# Nanobody replacements at a strand and loop surface of a malectin domain

An arginine on a strand of the target, a malectin domain-containing protein from Mesangiospermae, faces the CDR2 loop of the starting nanobody. All structures and outcomes described here are computed, and none rests on a binding measurement.

Target sequence: MSSFHINCGGRQETINGVTYDNDTDPASASMFFRSQRYYWAFSSTGNFINKGDGDYISTLNNTSILSMDNSQLYVNARISPISLTYYGFCLKNGTYTVKLHFAEIMFTGDKTYGNLGRRIFDIYIQGKLVLRDFNIADEAGGVGKEVIKSFRAVVTNSTLEIRFYWAGKGTTEIPSKGTYGPLISAISGKLYAFMMLLL

Starting nanobody: EVKLVESGGGLVQPGGSLRLSCAASGFTVSKAVMGWYRQTPGKQRDLVADIIGESPPNYGDSVKGRFTISRDNTKNTVYLQMNSLKPEDTAVYYCAALDLDYSDYSYWGQGTQVTVSS

Predicted complex (target, then binder):
Amino acid sequence: MSSFHINCGGRQETINGVTYDNDTDPASASMFFRSQRYYWAFSSTGNFINKGDGDYISTLNNTSILSMDNSQLYVNARISPISLTYYGFCLKNGTYTVKLHFAEIMFTGDKTYGNLGRRIFDIYIQGKLVLRDFNIADEAGGVGKEVIKSFRAVVTNSTLEIRFYWAGKGTTEIPSKGTYGPLISAISGKLYAFMMLLL
Amino acid sequence: EVKLVESGGGLVQPGGSLRLSCAASGFTVSKAVMGWYRQTPGKQRDLVADIIGESPPNYGDSVKGRFTISRDNTKNTVYLQMNSLKPEDTAVYYCAALDLDYSDYSYWGQGTQVTVSS
């Protein structure tokens, strides 16, 4: 395998001929999910105080706040209160471009209890810290706005690990319902082609 | 429409410097894999430098320590600062954008000639 594409927390989507895999397992407080159909898995850790169906997936009801062209990748997100890790398996060894897609869809600025916090988390790829103290809304200049972060990753043992980790900053209390911790909308990992020449 | 426009090439003496610019339109350079490649007649295009998102830049072995790639997101432009130029650096230099717009296509500029000779 030389690529994988995941619509985190959402159904399969195809964009410009690229298929983003279904990732709709509702998860639970300590979950490892291995796709039987695809060569990826995720692991999540931590309890939200009010555990409920879909607490580990966020779905945006009012999609009019989204301000990007391929908004279908941002309607859903996978979340975790502490740690969320995605694994790509059986990958061809080499250098990959990892694209991480984000939009803040939960802390929308209305002054309810669940919407008052700041989402701050760290990102590790292949065990190395690649982005520290990341806040989606600050980086994007608002809620519902697209942020795409790209990284070079080297695969030497057929496995790519992408870990999102709560930095312990922002809100100091574990949230009562699904509003804090890492949030990810979509993931792409693609083997960096040495030269994409048209024939 | 995706467009890449290189500039800054020319004739320079050995030991001299040049700065190449690649102005991009139709996409945001921070969302793409941006790179500089060079080609001499009868040879494949060789990687000179690339810049991928938040990762440190990468360089071809023959240019490490002499060349610097950089990106200015406010001008949507990628640069190649070439110092301590040698005759073997003589080539056509191309700017490339890979992995943009949820697509597998790569986009290339028309190239700019760099000639290093006395």
């Amino acid at each position: 395998m030389s690529s994988f594409h995941i619509n985190c927390g959402g159904r399969q989507e195809t964009i410009n001929g690229v298929t983003y895999d279904n990732d709709t397992d509702p998860a639970s407080a300590s979950m490892f999910f291995r796709s039987q159909r695809y060569y990826w898995a995720f692991s999540s850790t931590g309890n939200f105080i009010n555990k409920g169906d879909g607490d580990y997936i966020s779905t945006l009801n009012n999609t009019s706040i989204l301000s990007m062209d391929n908004s279908q990748l941002y309607v859903n997100a996978r979340i975790s209160p502490i740690s969320l890790t995605y694994y790509g398996f059986c990958l061809k060894n080499g250098t990959y471009t990892v694209k991480l897609h984000f939009a803040e869809i939960m802390f929308t600025g209305d002054k309810t209890y669940g919407n008052l916090g700041r989402r701050i988390f760290d990102i590790y790829i292949q065990g190395k810290l690649v982005l520290r103290d990341f806040n989606i809304a600050d980086e994007a200049g608002g809620v519902g706005k697209e942020v795409i972060k790209s990284f070079r990753a080297v695969v030497t043992n057929s496995t790519l690990e992408i870990r999102f980790y709560w930095a312990g900053k922002g809100t100091t209390e574990i949230p009562s319902k699904g509003t804090y911790g890492p949030l990810i909308s979509a993931i792409s990992g693609k083997l960096y082609a040495f030269m994409m020449l048209l024939l | 429409e995706v467009k890449l426009v290189e500039s800054g090439g020319g004739l320079v003496q050995p030991g001299g410097s040049l700065r190449l610019s690649c102005a991009a339109s139709g996409f945001t350079v921070s969302k793409a894999v941006m790179g500089w490649y060079r080609q001499t007649p009868g040879k494949q295009r060789d990687l000179v430098a690339d810049i991928i998102g938040e990762s440190p830049p990468n360089y071809g072995d023959s240019v490490k320590g002499r060349f610097t790639i950089s990106r200015d997101n406010t001008k949507n432009t990628v640069y190649l600062q070439m110092n301590s130029l040698k005759p073997e650096d003589t080539a056509v230099y191309y700017c490339a954008a890979l992995d943009l717009d949820y697509s597998d296509y790569s986009y290339w500029g028309q190239g700019t000639q760099v000639t290093v000779s006395s």

Numbering is sequential along each chain and follows no antibody scheme. The arginine, target Arg152, forms a salt bridge with binder Asp50 and lies against binder Ile52, Ser55 and Asn58. Nearby, target Tyr192 meets binder Val33, Tyr37 and Leu98, while target Lys190 pairs with Asp99 and Asp104 of CDR3. Each variant is built on the running best, initially this design, and compared with it.

## CDR3 and the flank of CDR2

With p.Ser106Gln, predicted affinity is higher. Binder Ser106 has no lasting contact with the target, whereas the longer glutamine lies against target Met195 and hydrogen bonds to its backbone. Binder Ile52 also reaches target Tyr192. These additions appear to outweigh the loss of the Tyr37 and Leu98 contacts with that tyrosine and of the salt bridge from binder Lys31 to target Glu146. The variant becomes the running best.

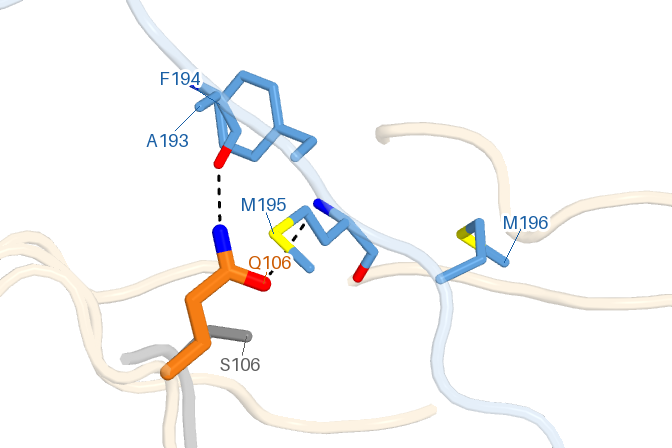
The p.Ser106Gln site, with the old side chain in gray, the new one in orange and target residues Ala193 to Met196 in blue. Throughout, dashed lines are the polar contacts of just the one model drawn; a bond that most other predictions lack is treated as absent in the text.

The pair p.Asp99Asn/p.Asp101Glu leaves predicted affinity essentially unchanged. Neutral Asn99 gives up the salt bridge to target Lys190 but hydrogen bonds to target Thr97 and keeps the backbone bond to target Lys99. Binder residue 101, which only grazes target Asn16 as aspartate, now approaches the like charge of target Glu146. Gains and losses may cancel, and neither replacement is kept.

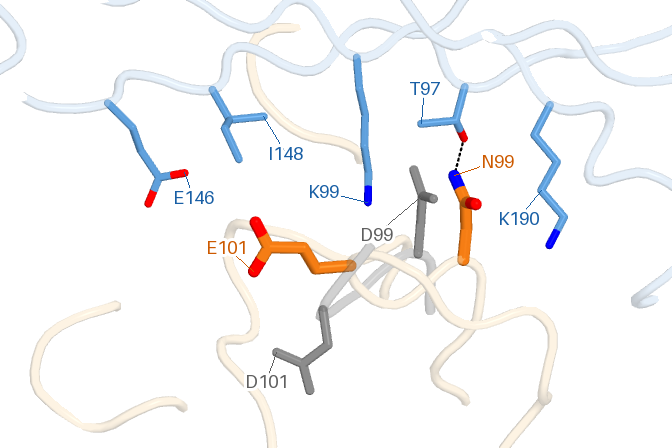
The p.Asp99Asn/p.Asp101Glu sites with target Thr97, Lys99, Glu146 and Lys190.

The variant p.Asn58Arg/p.Tyr102Phe is more likely to bind, by the model. Arg58 rests on target Arg152 as the asparagine does, despite their shared charge. Without its hydroxyl, binder residue 102 loses hydrogen bonds to target Tyr74 and Glu146 and moves to target Lys99 and Ser188, its backbone bonding to Lys190. Binder Asp99 releases its bonds to those lysines, while binder Leu98 regains target Tyr192 and Gln106 reaches target Phe194. The gain cannot be assigned to either replacement alone, and both are carried forward.

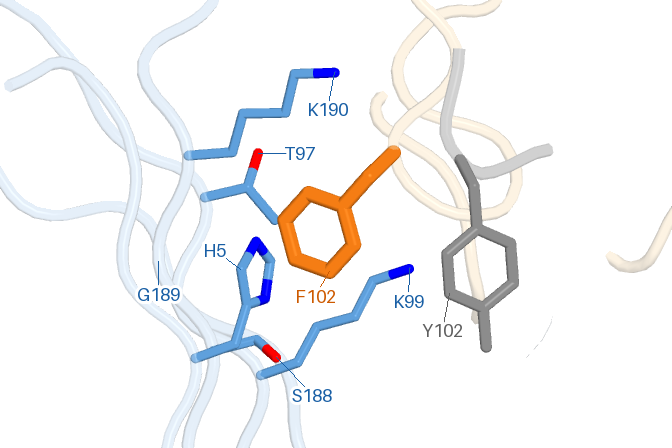
The p.Tyr102Phe site near target Lys99, Ser188 and Lys190, with the old binder laid onto the new pose.

A predicted gain follows p.Leu98Ile. Both isomers sit against target Tyr192 and Phe194, so the contacts do not explain the difference. Isoleucine branches closer to the backbone, which may steady the local conformation or fit the rings more closely. Ile98 joins the running best.

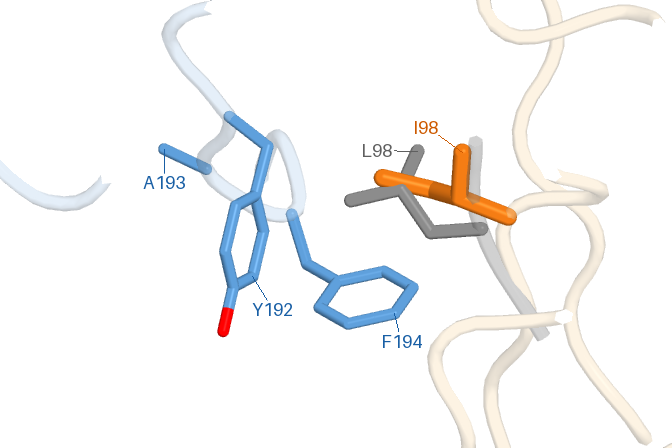
The p.Leu98Ile site beside target Tyr192, Ala193 and Phe194.

## The aromatic patch at target Tyr192 and Phe194

For p.Ala96Thr, predicted affinity is much lower. The methyl group of binder Ala96 touches target Phe194, but threonine holds no persistent contact. Binder Trp108 also loses that ring, and binder Arg45 leaves target Met196. A branched, hydroxyl-bearing side chain seems to disturb a close nonpolar fit, and alanine stays.

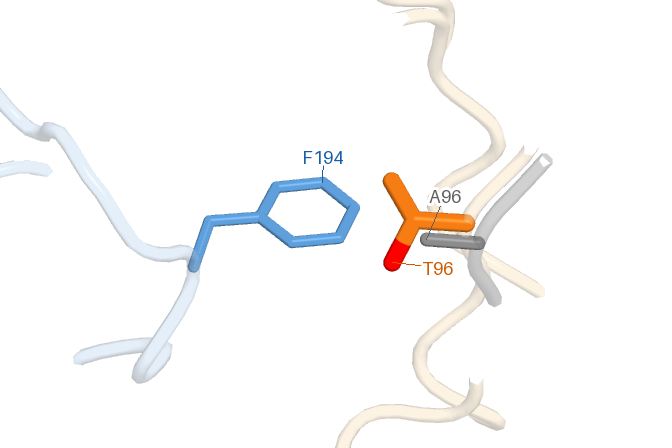
The p.Ala96Thr site with target Phe194.

The replacement p.Ile98Phe brings a large predicted loss. Phe98 keeps target Tyr192 but not Phe194, and the nanobody shifts, taking its Val33 and Tyr37 off Phe194 too. Renewed bonds from binder Lys31 to target Glu146 and from binder Tyr37 to target Tyr192 do not compensate. The ring is probably too bulky for the space isoleucine fills, and it is not kept.

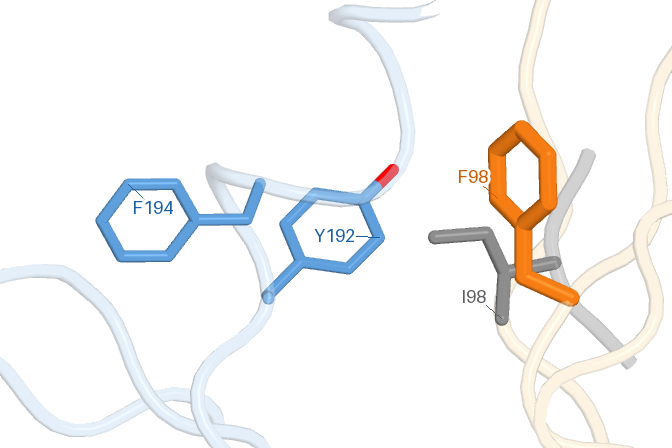
The p.Ile98Phe site with target Tyr192 and Phe194.

## Around target Arg152 and Lys190

By the model, p.Asp50Leu/p.Asp104Arg is far less likely to bind. In the running best, Asp50 pairs with target Arg152 and hydrogen bonds to target Tyr192, while Asp104 pairs with target Lys190. The variant cannot be placed reliably on the target, so its contacts are unknown. Leucine offers the arginine no countercharge, and Arg104 would face a lysine. Either could account for the loss, and both are discarded.

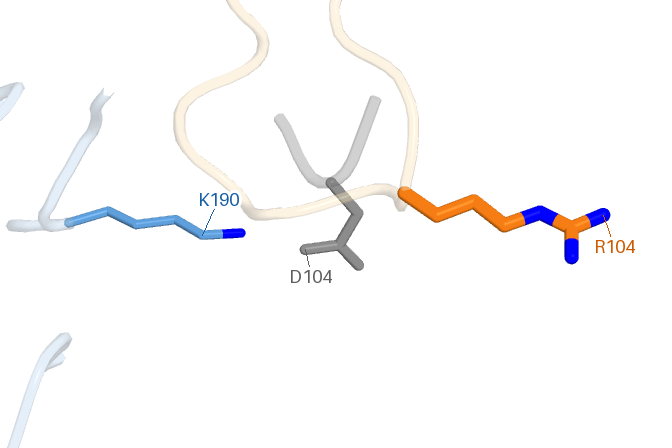
The p.Asp104Arg site near target Lys190, with the variant laid onto the earlier design's pose.

Predicted affinity is also far lower with p.Ser55Phe/p.Gln106Met. Binder Ser55 hydrogen bonds to the target backbone at Arg152, as binder Gln106 does at Met195. Neither new side chain is suited to such a bond, and phenylalanine needs much more room than serine. No dependable arrangement of the complex emerges, and the two effects cannot be separated. The running best stands.

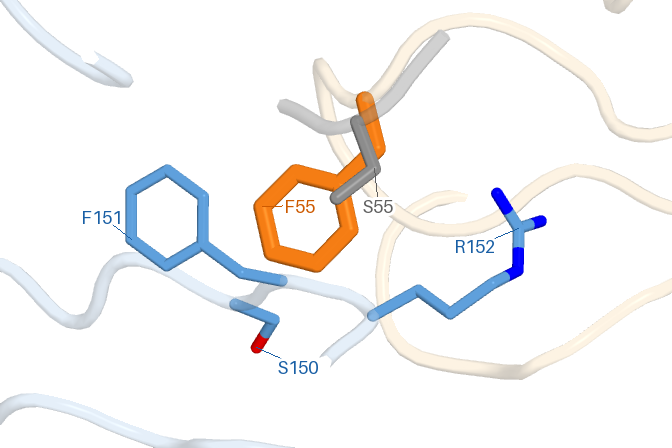
The p.Ser55Phe site near target Ser150, Phe151 and Arg152, with the variant laid onto the earlier design's pose.

Introducing p.Asp104Pro causes a large predicted loss. The salt bridge to target Lys190 gives way to glancing contact with that lysine and with target Asn16 and Val18. Binder Ser103 loses its hydrogen bond to Lys190, and binder Arg45 parts from target Met196. Proline both removes the charge and restricts the backbone, so a change in loop shape may contribute. Asp104 is retained.

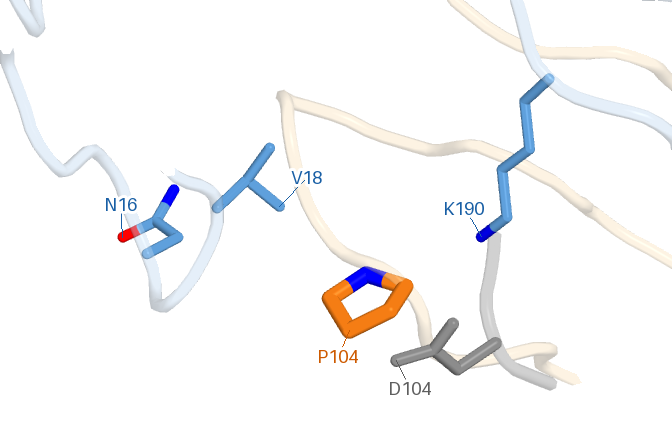
The p.Asp104Pro site with target Asn16, Val18 and Lys190.

With p.Arg58Tyr, predicted affinity is lower. Binder Arg58 hydrogen bonds to target Thr95 and lies along target Arg152, whereas tyrosine lacks that bond and only brushes the arginine. The reach and packing of Arg58 apparently matter more than relief from the neighbouring positive charge, and it remains in the running best.

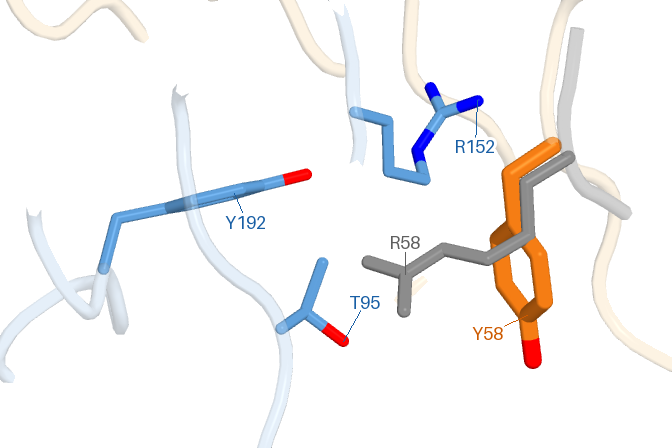
The p.Arg58Tyr site with target Thr95, Arg152 and Tyr192.

## The base of CDR3 and the neighbouring loops

The variant p.Ala96Ser is much less likely to bind, by the model, and is set aside. Like threonine, serine fails to keep the alanine's contact with target Phe194, and binder Trp108 again loses the ring. Because serine is small and unbranched, the shared hydroxyl is a more plausible cause than branching: a polar group is costly to bury without a partner.

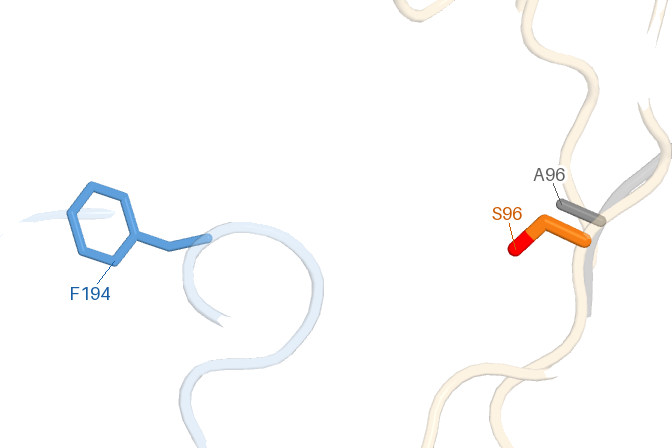
The p.Ala96Ser site with target Phe194.

Combining p.Pro57Val/p.Ala97Ser gives a large predicted loss. Before and after, binder residue 57 only skims target Arg152 and residue 97 only skims target Phe194, so direct contacts explain little. The salt bridge from binder Asp101 to target Lys99 disappears. Either original residue may help shape its loop, and both are retained.

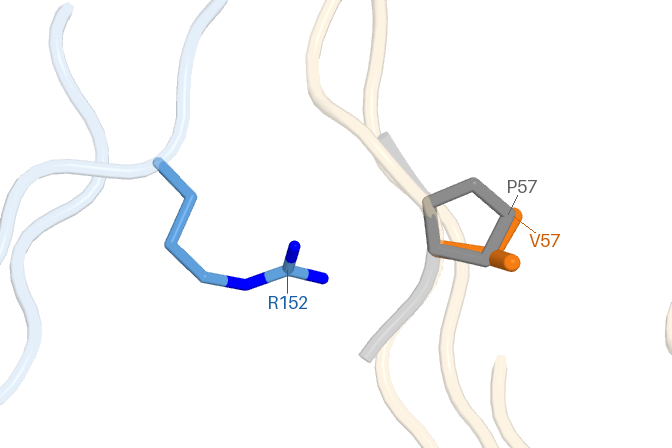
The p.Pro57Val site with target Arg152.

Predicted affinity is much lower after p.Gln106Phe. Glutamine lies against target Phe194 and Met195 and bonds to the latter's backbone, but phenylalanine finds no stable contact. The nanobody shifts, separating its Val33 from target Phe194 and its Arg45 from target Met196, although its Lys31 regains target Glu146. Even this hydrophobic stretch exposes polar backbone, which seems to suit a long amide better than a ring or a short serine. Gln106 stays.

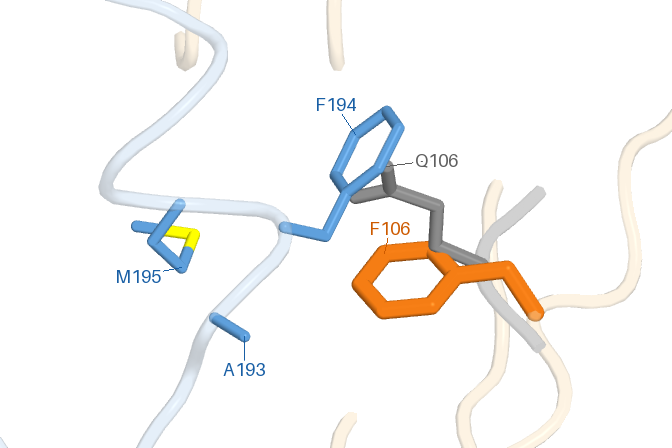
The p.Gln106Phe site with target Ala193, Phe194 and Met195.

A large predicted loss accompanies p.Val33Ile/p.Leu100Trp. Binder Val33 touches target Tyr192 and Phe194, while isoleucine keeps only the tyrosine. Binder Leu100 rests on target Thr97 and Lys99 and bonds to the lysine through its own backbone, whereas tryptophan makes only marginal contact there. The hydrogen bond from binder Ser103 to target Lys190 is among the other losses. Either enlargement could crowd the interface, and neither is kept.

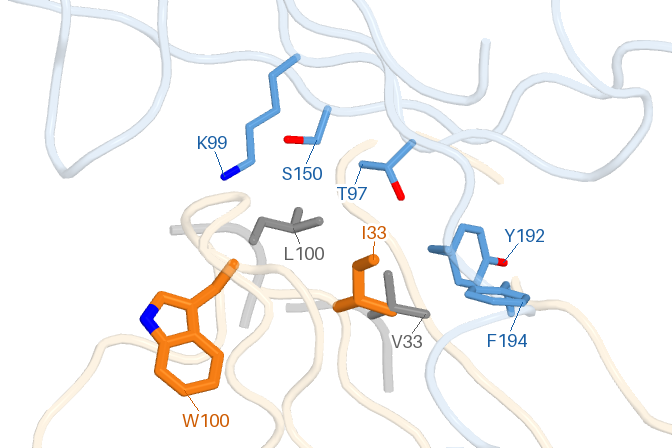
The p.Val33Ile/p.Leu100Trp sites with target Thr97, Lys99, Tyr192 and Phe194.

With p.Ile98Val, the nanobody is far less likely to bind, by the model. Valine, one carbon smaller, loses target Tyr192 and scarcely reaches Phe194, so branching near the backbone is not sufficient. Taken with leucine and phenylalanine, this suggests a space that needs enough length to meet both rings but tolerates little extra bulk. Ile98 is retained.

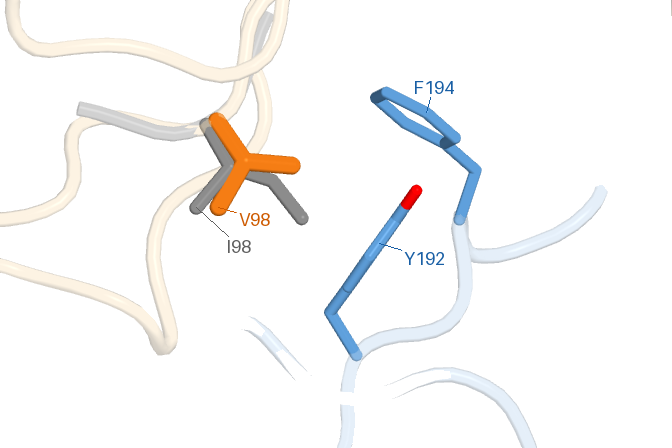
The p.Ile98Val site with target Tyr192 and Phe194.

## Where CDR2 meets target Arg152 and Tyr192

The replacement p.Asp50Phe makes predicted affinity much lower. Aspartate links target Arg152 and Tyr192 through a salt bridge and hydrogen bonding, which a phenyl ring cannot reproduce. The variant has no trustworthy placement, leaving both added bulk and lost polarity as possible causes. The running best is unchanged.

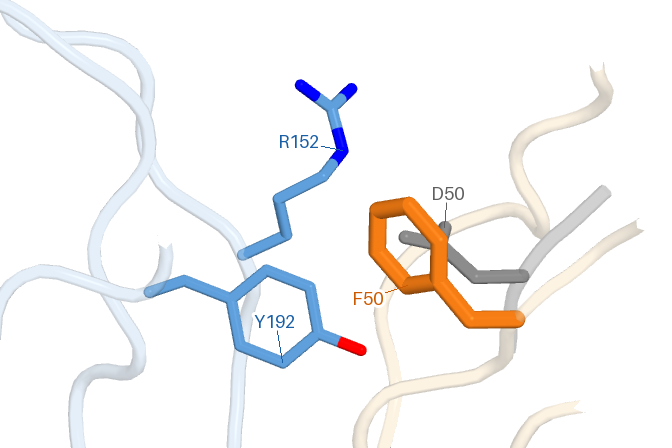
The p.Asp50Phe site with target Arg152 and Tyr192.

For p.Asp50Ser, the predicted loss is again large, and the modelled complex is too uncertain to interpret. Serine is small and can hydrogen bond, but it cannot form the aspartate's salt bridge with target Arg152. Leucine, phenylalanine and serine all lack the carboxylate, which makes its removal the simplest common explanation. Asp50 stays.

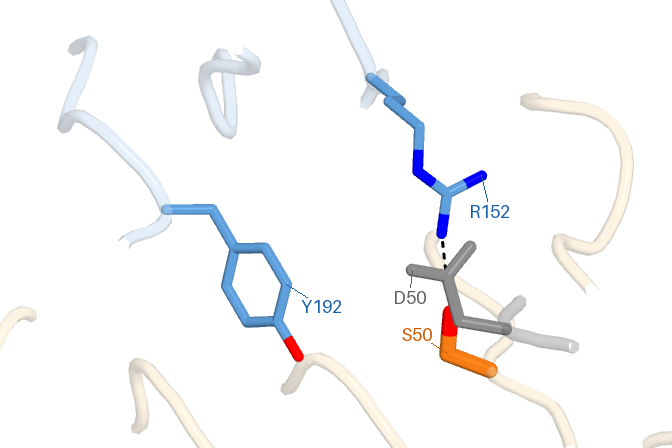
The p.Asp50Ser site with target Arg152 and Tyr192.

## The interface as a whole

The best design overall carries p.Asn58Arg/p.Leu98Ile/p.Tyr102Phe/p.Ser106Gln. Its predicted affinity is much higher than that of the starting nanobody, and its interface is modelled with confidence.

Final nanobody: EVKLVESGGGLVQPGGSLRLSCAASGFTVSKAVMGWYRQTPGKQRDLVADIIGESPPRYGDSVKGRFTISRDNTKNTVYLQMNSLKPEDTAVYYCAAIDLDFSDYQYWGQGTQVTVSS

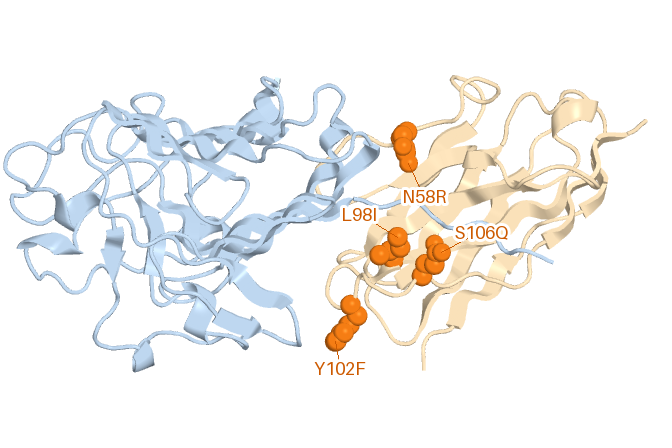
The whole final complex, with the target in pale blue, the binder in pale orange and the side chains that differ from the start as orange spheres.

The predictions favor a closely fitted nonpolar surface over target Tyr192 and Phe194, formed by binder Val33, Ala96 and Ile98 with the framework rings of Tyr37 and Trp108. Binder position 96 fares best without a hydroxyl, and position 98 prefers isoleucine to its isomer and to the smaller and larger residues tried.

Around that patch, they favor acidic partners for the target's basic residues: binder Asp50 for Arg152, Asp104 for Lys190 and, on less direct evidence, Asp101 for Lys99. Long polar side chains suit the edges, where binder Gln106 reaches the backbone of target Met195 and binder Arg58 reaches target Thr95. Binder Ser55 and Leu100 add close contacts, although each is tested only in a paired replacement. The predictions weigh against removing the carboxylates at binder positions 50 and 104, exchanging hydrogen-bonding side chains for aromatic bulk, and disturbing the fit around target Phe194.